# A minibinder on the helices and strand edge of an FCP1 homology domain

A tryptophan near the target's N-terminus marks one end of this binding site. Beside it lie a helix rich in leucine, isoleucine and methionine, and a β-strand whose backbone is available for pairing. The target is an FCP1 homology domain-containing protein, and the binder is a 70-residue minibinder. Every structure and outcome here comes from prediction, and none has been measured.

Target sequence: MKPWTNTKIALDFDETYTVHPDMWNLIVPLMESHGCEVRFVTYRYENAPGNSDIRAAAEKLGIQIIFCNYFQKAQITAIHGWIPDIWIDDMPVLIPVQQQLEGIVQGIKRSDRVEEIQKMTSTLREAARKLNNISERLK

Starting binder: MPEELARELAREAARLPNSPQSVTIRVGGVERRFDSDVSPPEIILAVIAALINSRRARRGEPPLPWFRRR

Predicted complex (target, then binder):
């Protein structure tokens, strides 16, 4: 059994892998040789032209690609049944539910969707408060 | 050995050219952001820290101070 079995790593492609491809080409195989599972997780559309670069890189590394089709990455990876332990990404606001909420609140000052976002944020904060109360009772 | 991966990554970090980048690494709900001055060796050290923190999170332990930006 490899030491890092079940460690799932989501690696962004654009402006992450593409900035240092030689580095990632070295360290991704090293991590996988120790049991990590690495996948590209990209905002790109799966059926768009211009995906030959990410497909070639994934083929070279022997890893899978999750195309998020401009949906949030954490939602799409969850739909795939693959929940990353580690995210490596240049634009993390596109990934996790909790980070997304904080980023949306910080950004709504410049958004014409303010009312809709505030309503959604209120609902999610109420749910988070209930989870915190449960966690405190279990302590 | 789990430490063997970290050691191999650190060895490769010592050999890579220094080119700036912006990146964020997140483990669970905790993240560390590097703004446009991060080199490949620093990214690799951050990946090593992320690997360690992912195990700590699985064991219910707090993350290393490196990942707590406070």
């Amino acid at each position: 059994m490899k030491p890092w079995t079940n460690t799932k790593i989501a690696l962004d492609f654009d402006e992450t892998y593409t900035v240092h491809p030689d580095m990632w080409n070295l360290i991704v195989p090293l991590m996988e040789s120790h049991g990590c599972e690495v996948r590209f997780v990209t905002y790109r559309y799966e059926n768009a032209p211009g995906n030959s670069d990410i497909r070639a890189a994934a083929e070279k590394l022997g890893i899978q690609i999750i195309f998020c089709n401009y949906f949030q990455k954490a939602q799409i990876t969850a739909i795939h049944g693959w929940i990353p332990d580690i995210w490596i990404d240049d634009m993390p606001v596109l990934i996790p539910v909790q980070q997304q909420l904080e980023g949306i609140v910080q950004g709504i000052k410049r958004s014409d969707r303010v009312e809709e976002i505030q309503k959604m944020t209120s609902t999610l904060r109420e749910a988070a408060r209930k989870l915190n109360n449960i966690s405190e009772r279990l302590k | 050995m789990p430490e063997e991966l970290a050691r191999e990554l650190a060895r490769e970090a010592a050999r890579l050219p220094n080119s700036p980048q912006s990146v964020t690494i997140r483990v669970g709900g905790v993240e560390r952001r590097f703004d446009s001055d991060v080199s490949p060796p620093e990214i690799i050290l951050a990946v090593i820290a992320a690997l360690i923190n992912s195990r700590r999170a699985r064991r219910g332990e707090p993350p290393l101070p490196w990942f707590r930006r406070r």

At the start, the binder's two helices cover target W4 and the hydrophobic stretch from M23 to H34, while its first strand pairs with target W87 and D89. Each variant is compared with the template, the best design so far. Substitutions always refer to the binder.

## The first helix and the following loop

E8→Y/L9→A ranks better and becomes the template. Binder E8 gives up a hydrogen bond to target H34, and the tyrosine lies against target L30. L9 covers target I27 and L30, which the smaller alanine only grazes. The binder resettles, bringing its L51 onto target M31. An aromatic ring plausibly suits this greasy surface, though the two substitutions cannot be judged separately.

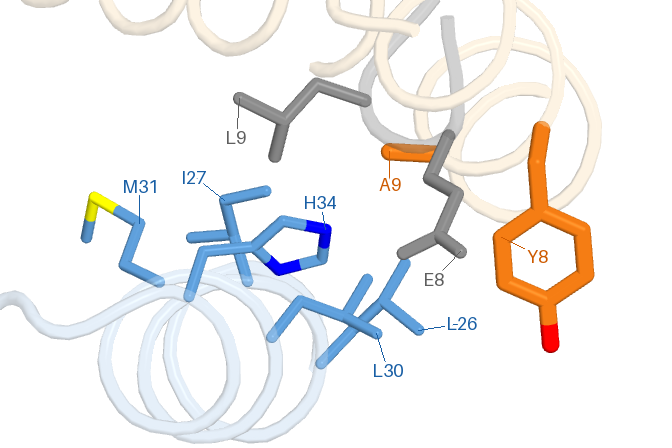
E8→Y/L9→A near target L26, I27, L30, M31 and H34, with old side chains gray, new ones orange and target residues blue. Each close-up shows one of several predicted models, with close polar atoms joined by dashes; a bond that most other predictions lack is treated as absent in the text.

Q21→M/R26→E/V30→L also ranks better, and all three are kept. Binder Q21 donates a hydrogen bond to the backbone of target T16 and touches V19 and H20; methionine instead makes nonpolar contact with T16 and V19. Position 26 keeps its backbone pairing with target W87 despite the charge reversal, and position 30 stays off the interface. Methionine's fit is a possible explanation, but it is not isolated.

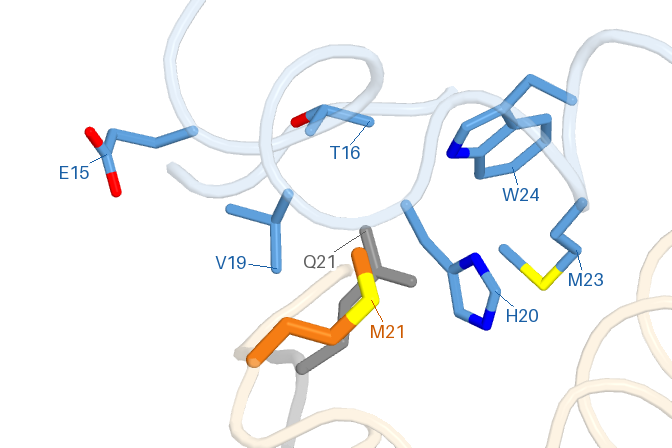
Q21→M among target E15, T16, V19, H20, M23 and W24.

## The second helix and the chain ends

P40→L/P41→M ranks far worse. Leucine keeps the proline's contact with target M23 and adds H20, while position 41 has no lasting contact in either form. The binder moves, and its L5, E12 and L16 lose their hold along the target helix. The prolines may help shape the start of the binder's second helix.

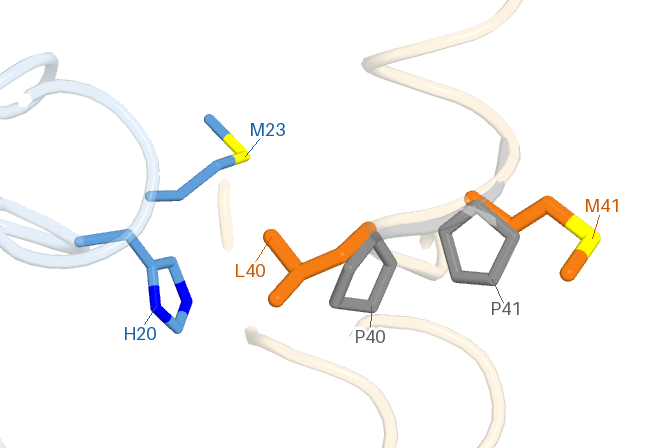
P40→L/P41→M beside target H20 and M23.

With S54→A/P62→G, the design ranks worse. Binder S54 only brushes target T7, D85 and I86, whereas alanine settles against I86. Position 62, in the tail, has no stable partner either way. The contacts do not explain the drop, though glycine could loosen the tail.

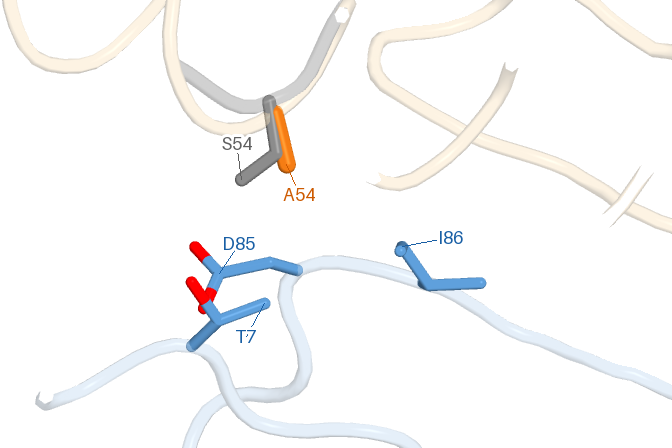
S54→A near target T7, D85 and I86.

M1→S/G28→D/S54→A ranks better and is carried forward. Alanine again meets target I86, a natural partner for a methyl group. Binder position 1 stays free, and position 28 only skims target D85 before and after. Since S54→A appears in both a worse and a better variant, the accompanying substitutions evidently matter.

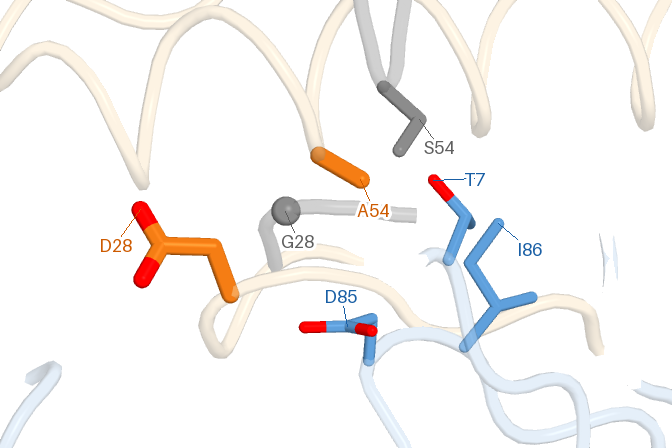
S54→A and G28→D near target T7, D85 and I86.

The single substitution P63→W ranks worse. Neither side chain engages the target consistently, and elsewhere binder L16 and I44 even gain contacts. The cost may lie in the tail's own conformation.

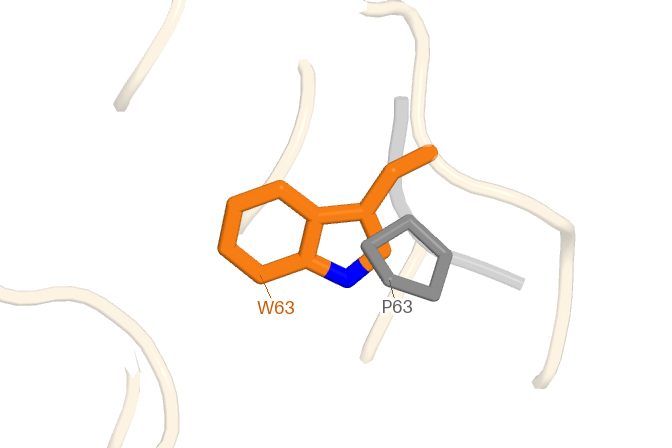
P63→W, with no target residue close enough to draw.

P2→Q/P40→V/L51→R ranks far worse, and the binder can no longer be placed reliably. In the template, P2 rests on target W4, P40 on M23, and L51 among W4, T7, M31, C36 and I86. Burying a charge in that largely nonpolar pocket is a likely problem, although both lost prolines could contribute.

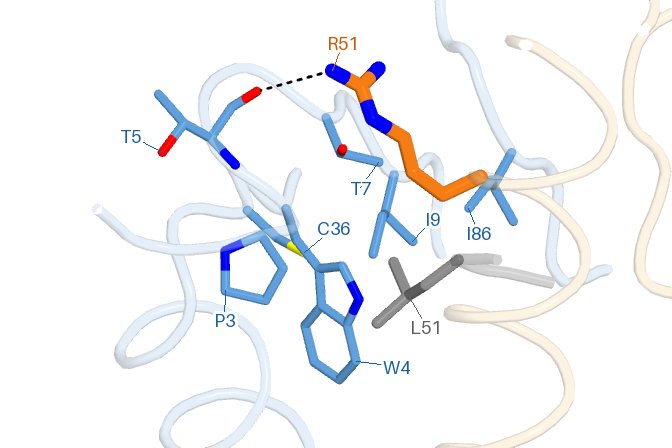
L51→R with target P3, W4, T5, T7, I9, C36 and I86.

## The helix faces and the paired strand

R11→Y/L30→H ranks far worse. Binder R11 has no regular partner, but tyrosine reaches target Y43, Y70 and L94; the histidine, like the leucine before it, stays clear. The binder shifts, and its L5, Y8 and M21 lose target H34, L30 and T16, respectively. The new aromatic contact seems a poor trade for the established ones.

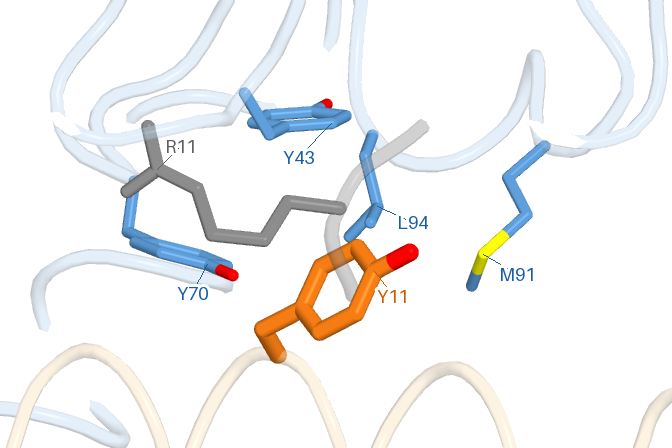
R11→Y with target Y43, Y70, M91 and L94.

For Y8→Q/T24→M, the ranking is worse. Glutamine loses the tyrosine's contact with target L30. Methionine preserves both the threonine's backbone pairing with target D89 and its contact with P92. The missing ring is therefore the more likely cause.

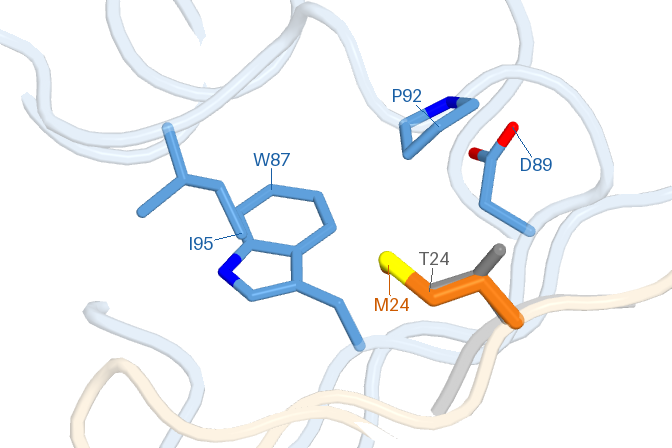
T24→M beside target W87, D89, P92 and I95.

L51→F/A54→G/R58→L ranks far worse. Of the leucine's pocket, phenylalanine retains only target W4, and it picks up M120. Glycine loses target I86, and position 58 exchanges a hydrogen bond to target T7 for contact with R110. The binder's first helix now touches distant target residues L131 and I134. The ring may fit the pocket poorly, and glycine may weaken the binder's second helix.

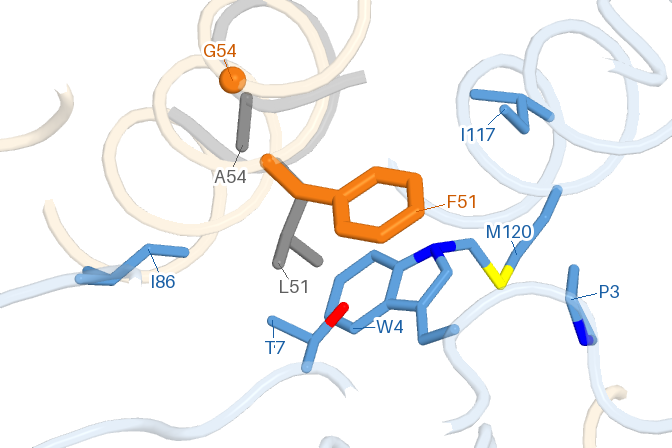
L51→F and A54→G with target P3, W4, T7, I86, I117 and M120.

L5→S/A54→F/P63→V also ranks far worse. Serine keeps the leucine's contact with target H34 and adds a hydrogen bond to it. Phenylalanine lies on target T7 and D85 rather than I86, and valine brings the previously free position 63 just within reach of target R113. Binder L51 loses target C36, suggesting that bulk at 54 may disturb the neighboring pocket.

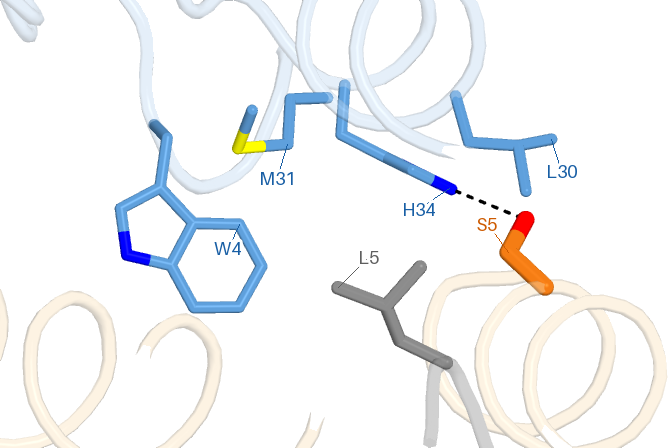
L5→S near target W4, L30, M31 and H34.

W66→F ranks better and joins the template. Neither ring holds a persistent contact with the target. The binder adjusts its position, and its E26 keeps the backbone pairing with target W87 but no longer leans against that residue. The gain belongs to this substitution, yet the contacts do not explain it.

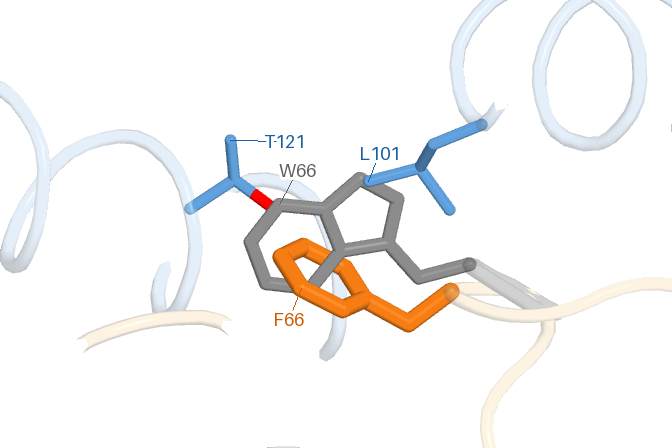
W66→F with target L101 and T121.

T24→Y/R32→M/R58→Y ranks far worse. Tyrosine at 24 retains the pairing with target D89 and adds P92 and I95, while position 32 remains uninvolved. Binder R58, though close to the like-charged target K8, hydrogen-bonds to the backbone of N6; tyrosine makes no lasting contact there. Binder R55 also loses its bond to target P3, so the drop may reflect weaker anchoring at this end.

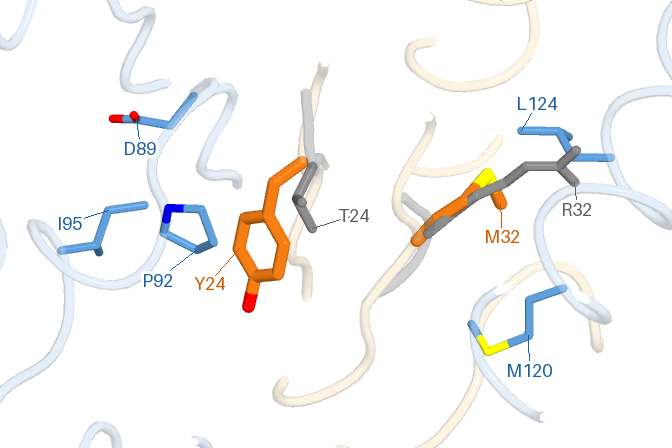
T24→Y/R32→M with target D89, P92, I95, M120 and L124.

## The loops and the polar rim

M21→E/V38→G/R55→I ranks far worse, with no dependable binding arrangement predicted. In the template, M21 nestles against target T16, V19 and M23, R55 bonds to the backbone of target P3, and V38 is off the interface. Glutamate should suit the nonpolar patch poorly, and isoleucine cannot supply arginine's side-chain hydrogen bond. Either could be responsible, as could added flexibility at 38.

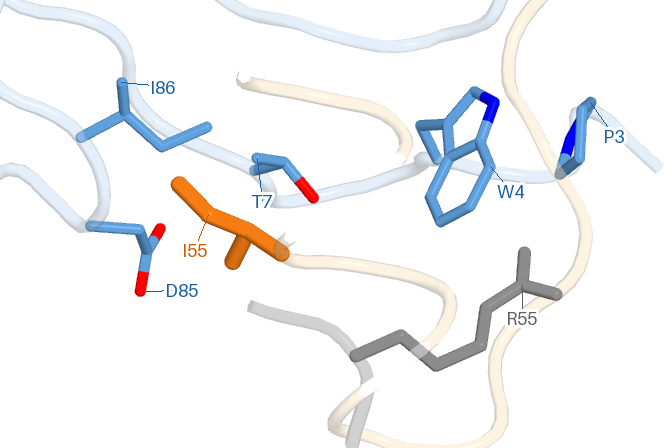
R55→I, overlaid on the template's pose, with target P3, W4, T7, D85 and I86.

D28→G/E31→L ranks about the same, so the template stands. Position 28 still only grazes target D85, and 31 has no settled partner before or after. This hints that the aspartate is not essential to the earlier gain.

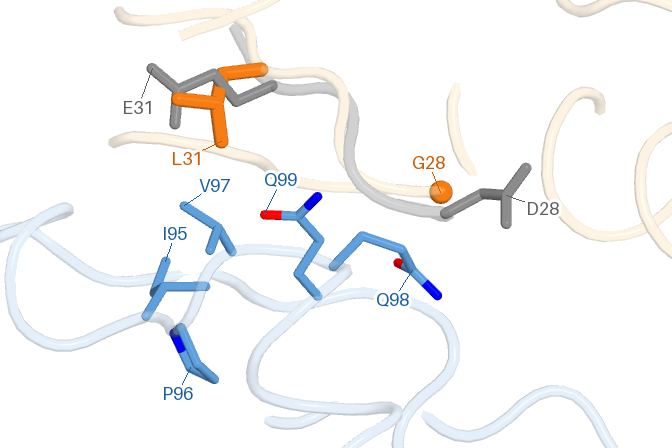
E31→L/D28→G with target I95, P96, V97, Q98 and Q99.

R15→S/P17→H ranks far worse. Binder position 15 has no stable contact in either form. P17 lies against target H20 and hydrogen-bonds to it through the backbone, whereas histidine hardly reaches it. Proline's rigidity probably helps position this loop, though R15 could also matter within the binder.

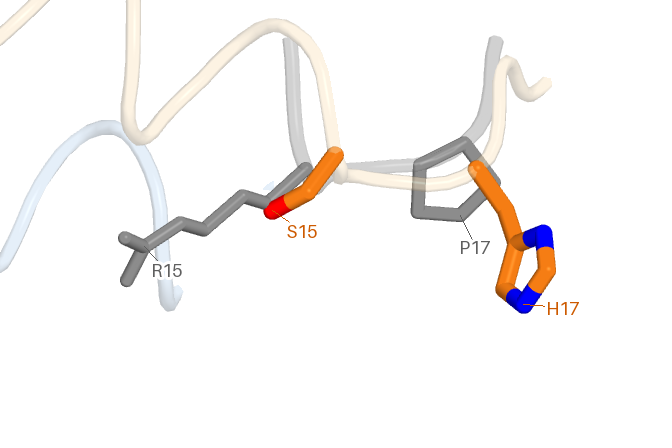
R15→S/P17→H, with no target residue close enough to draw.

## The whole interface

The best design is the template that gained W66→F. It carries M1→S/E8→Y/L9→A/Q21→M/R26→E/G28→D/V30→L/S54→A/W66→F, ranks far better than the start, and has a confidently predicted interface.

Final binder: SPEELARYAAREAARLPNSPMSVTIEVDGLERRFDSDVSPPEIILAVIAALINARRARRGEPPLPFFRRR

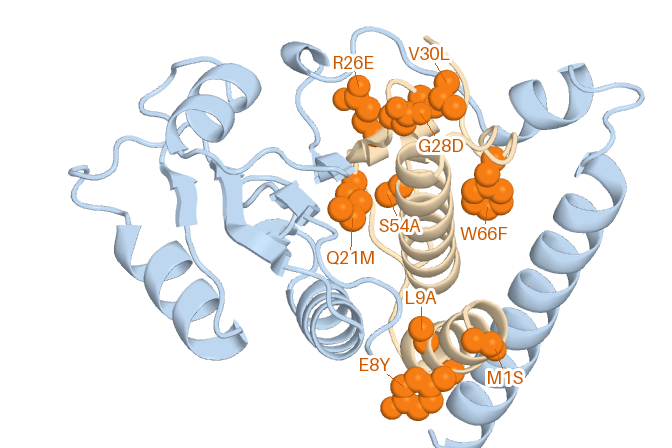
The final complex, with the target pale blue, the binder pale orange and side chains that differ from the start as orange spheres.

The predictions favor nonpolar coverage of the target helix: an aromatic ring at binder 8 over target L30, methionine at 21 against T16, V19 and M23, and binder I43, I44 and V47 along M23 to M31. They favor leucine at 51 in the pocket between target W4 and I86, with a small side chain at 54.

Around this core, the better models keep backbone pairing from binder 24 and 26 to target D89 and W87, arginines at 55 and 58 for the backbone of target P3 and N6, and proline at 17 against target H20.

The predictions disfavor charge at 21 or 51, large rings at 51 or 54, and replacing the prolines at 17, 40, 41, 62 or 63, although most of that evidence comes from combined substitutions. Extra contacts outside the site accompany worse rankings, and even tail residues with no lasting target contact can change how a design fares.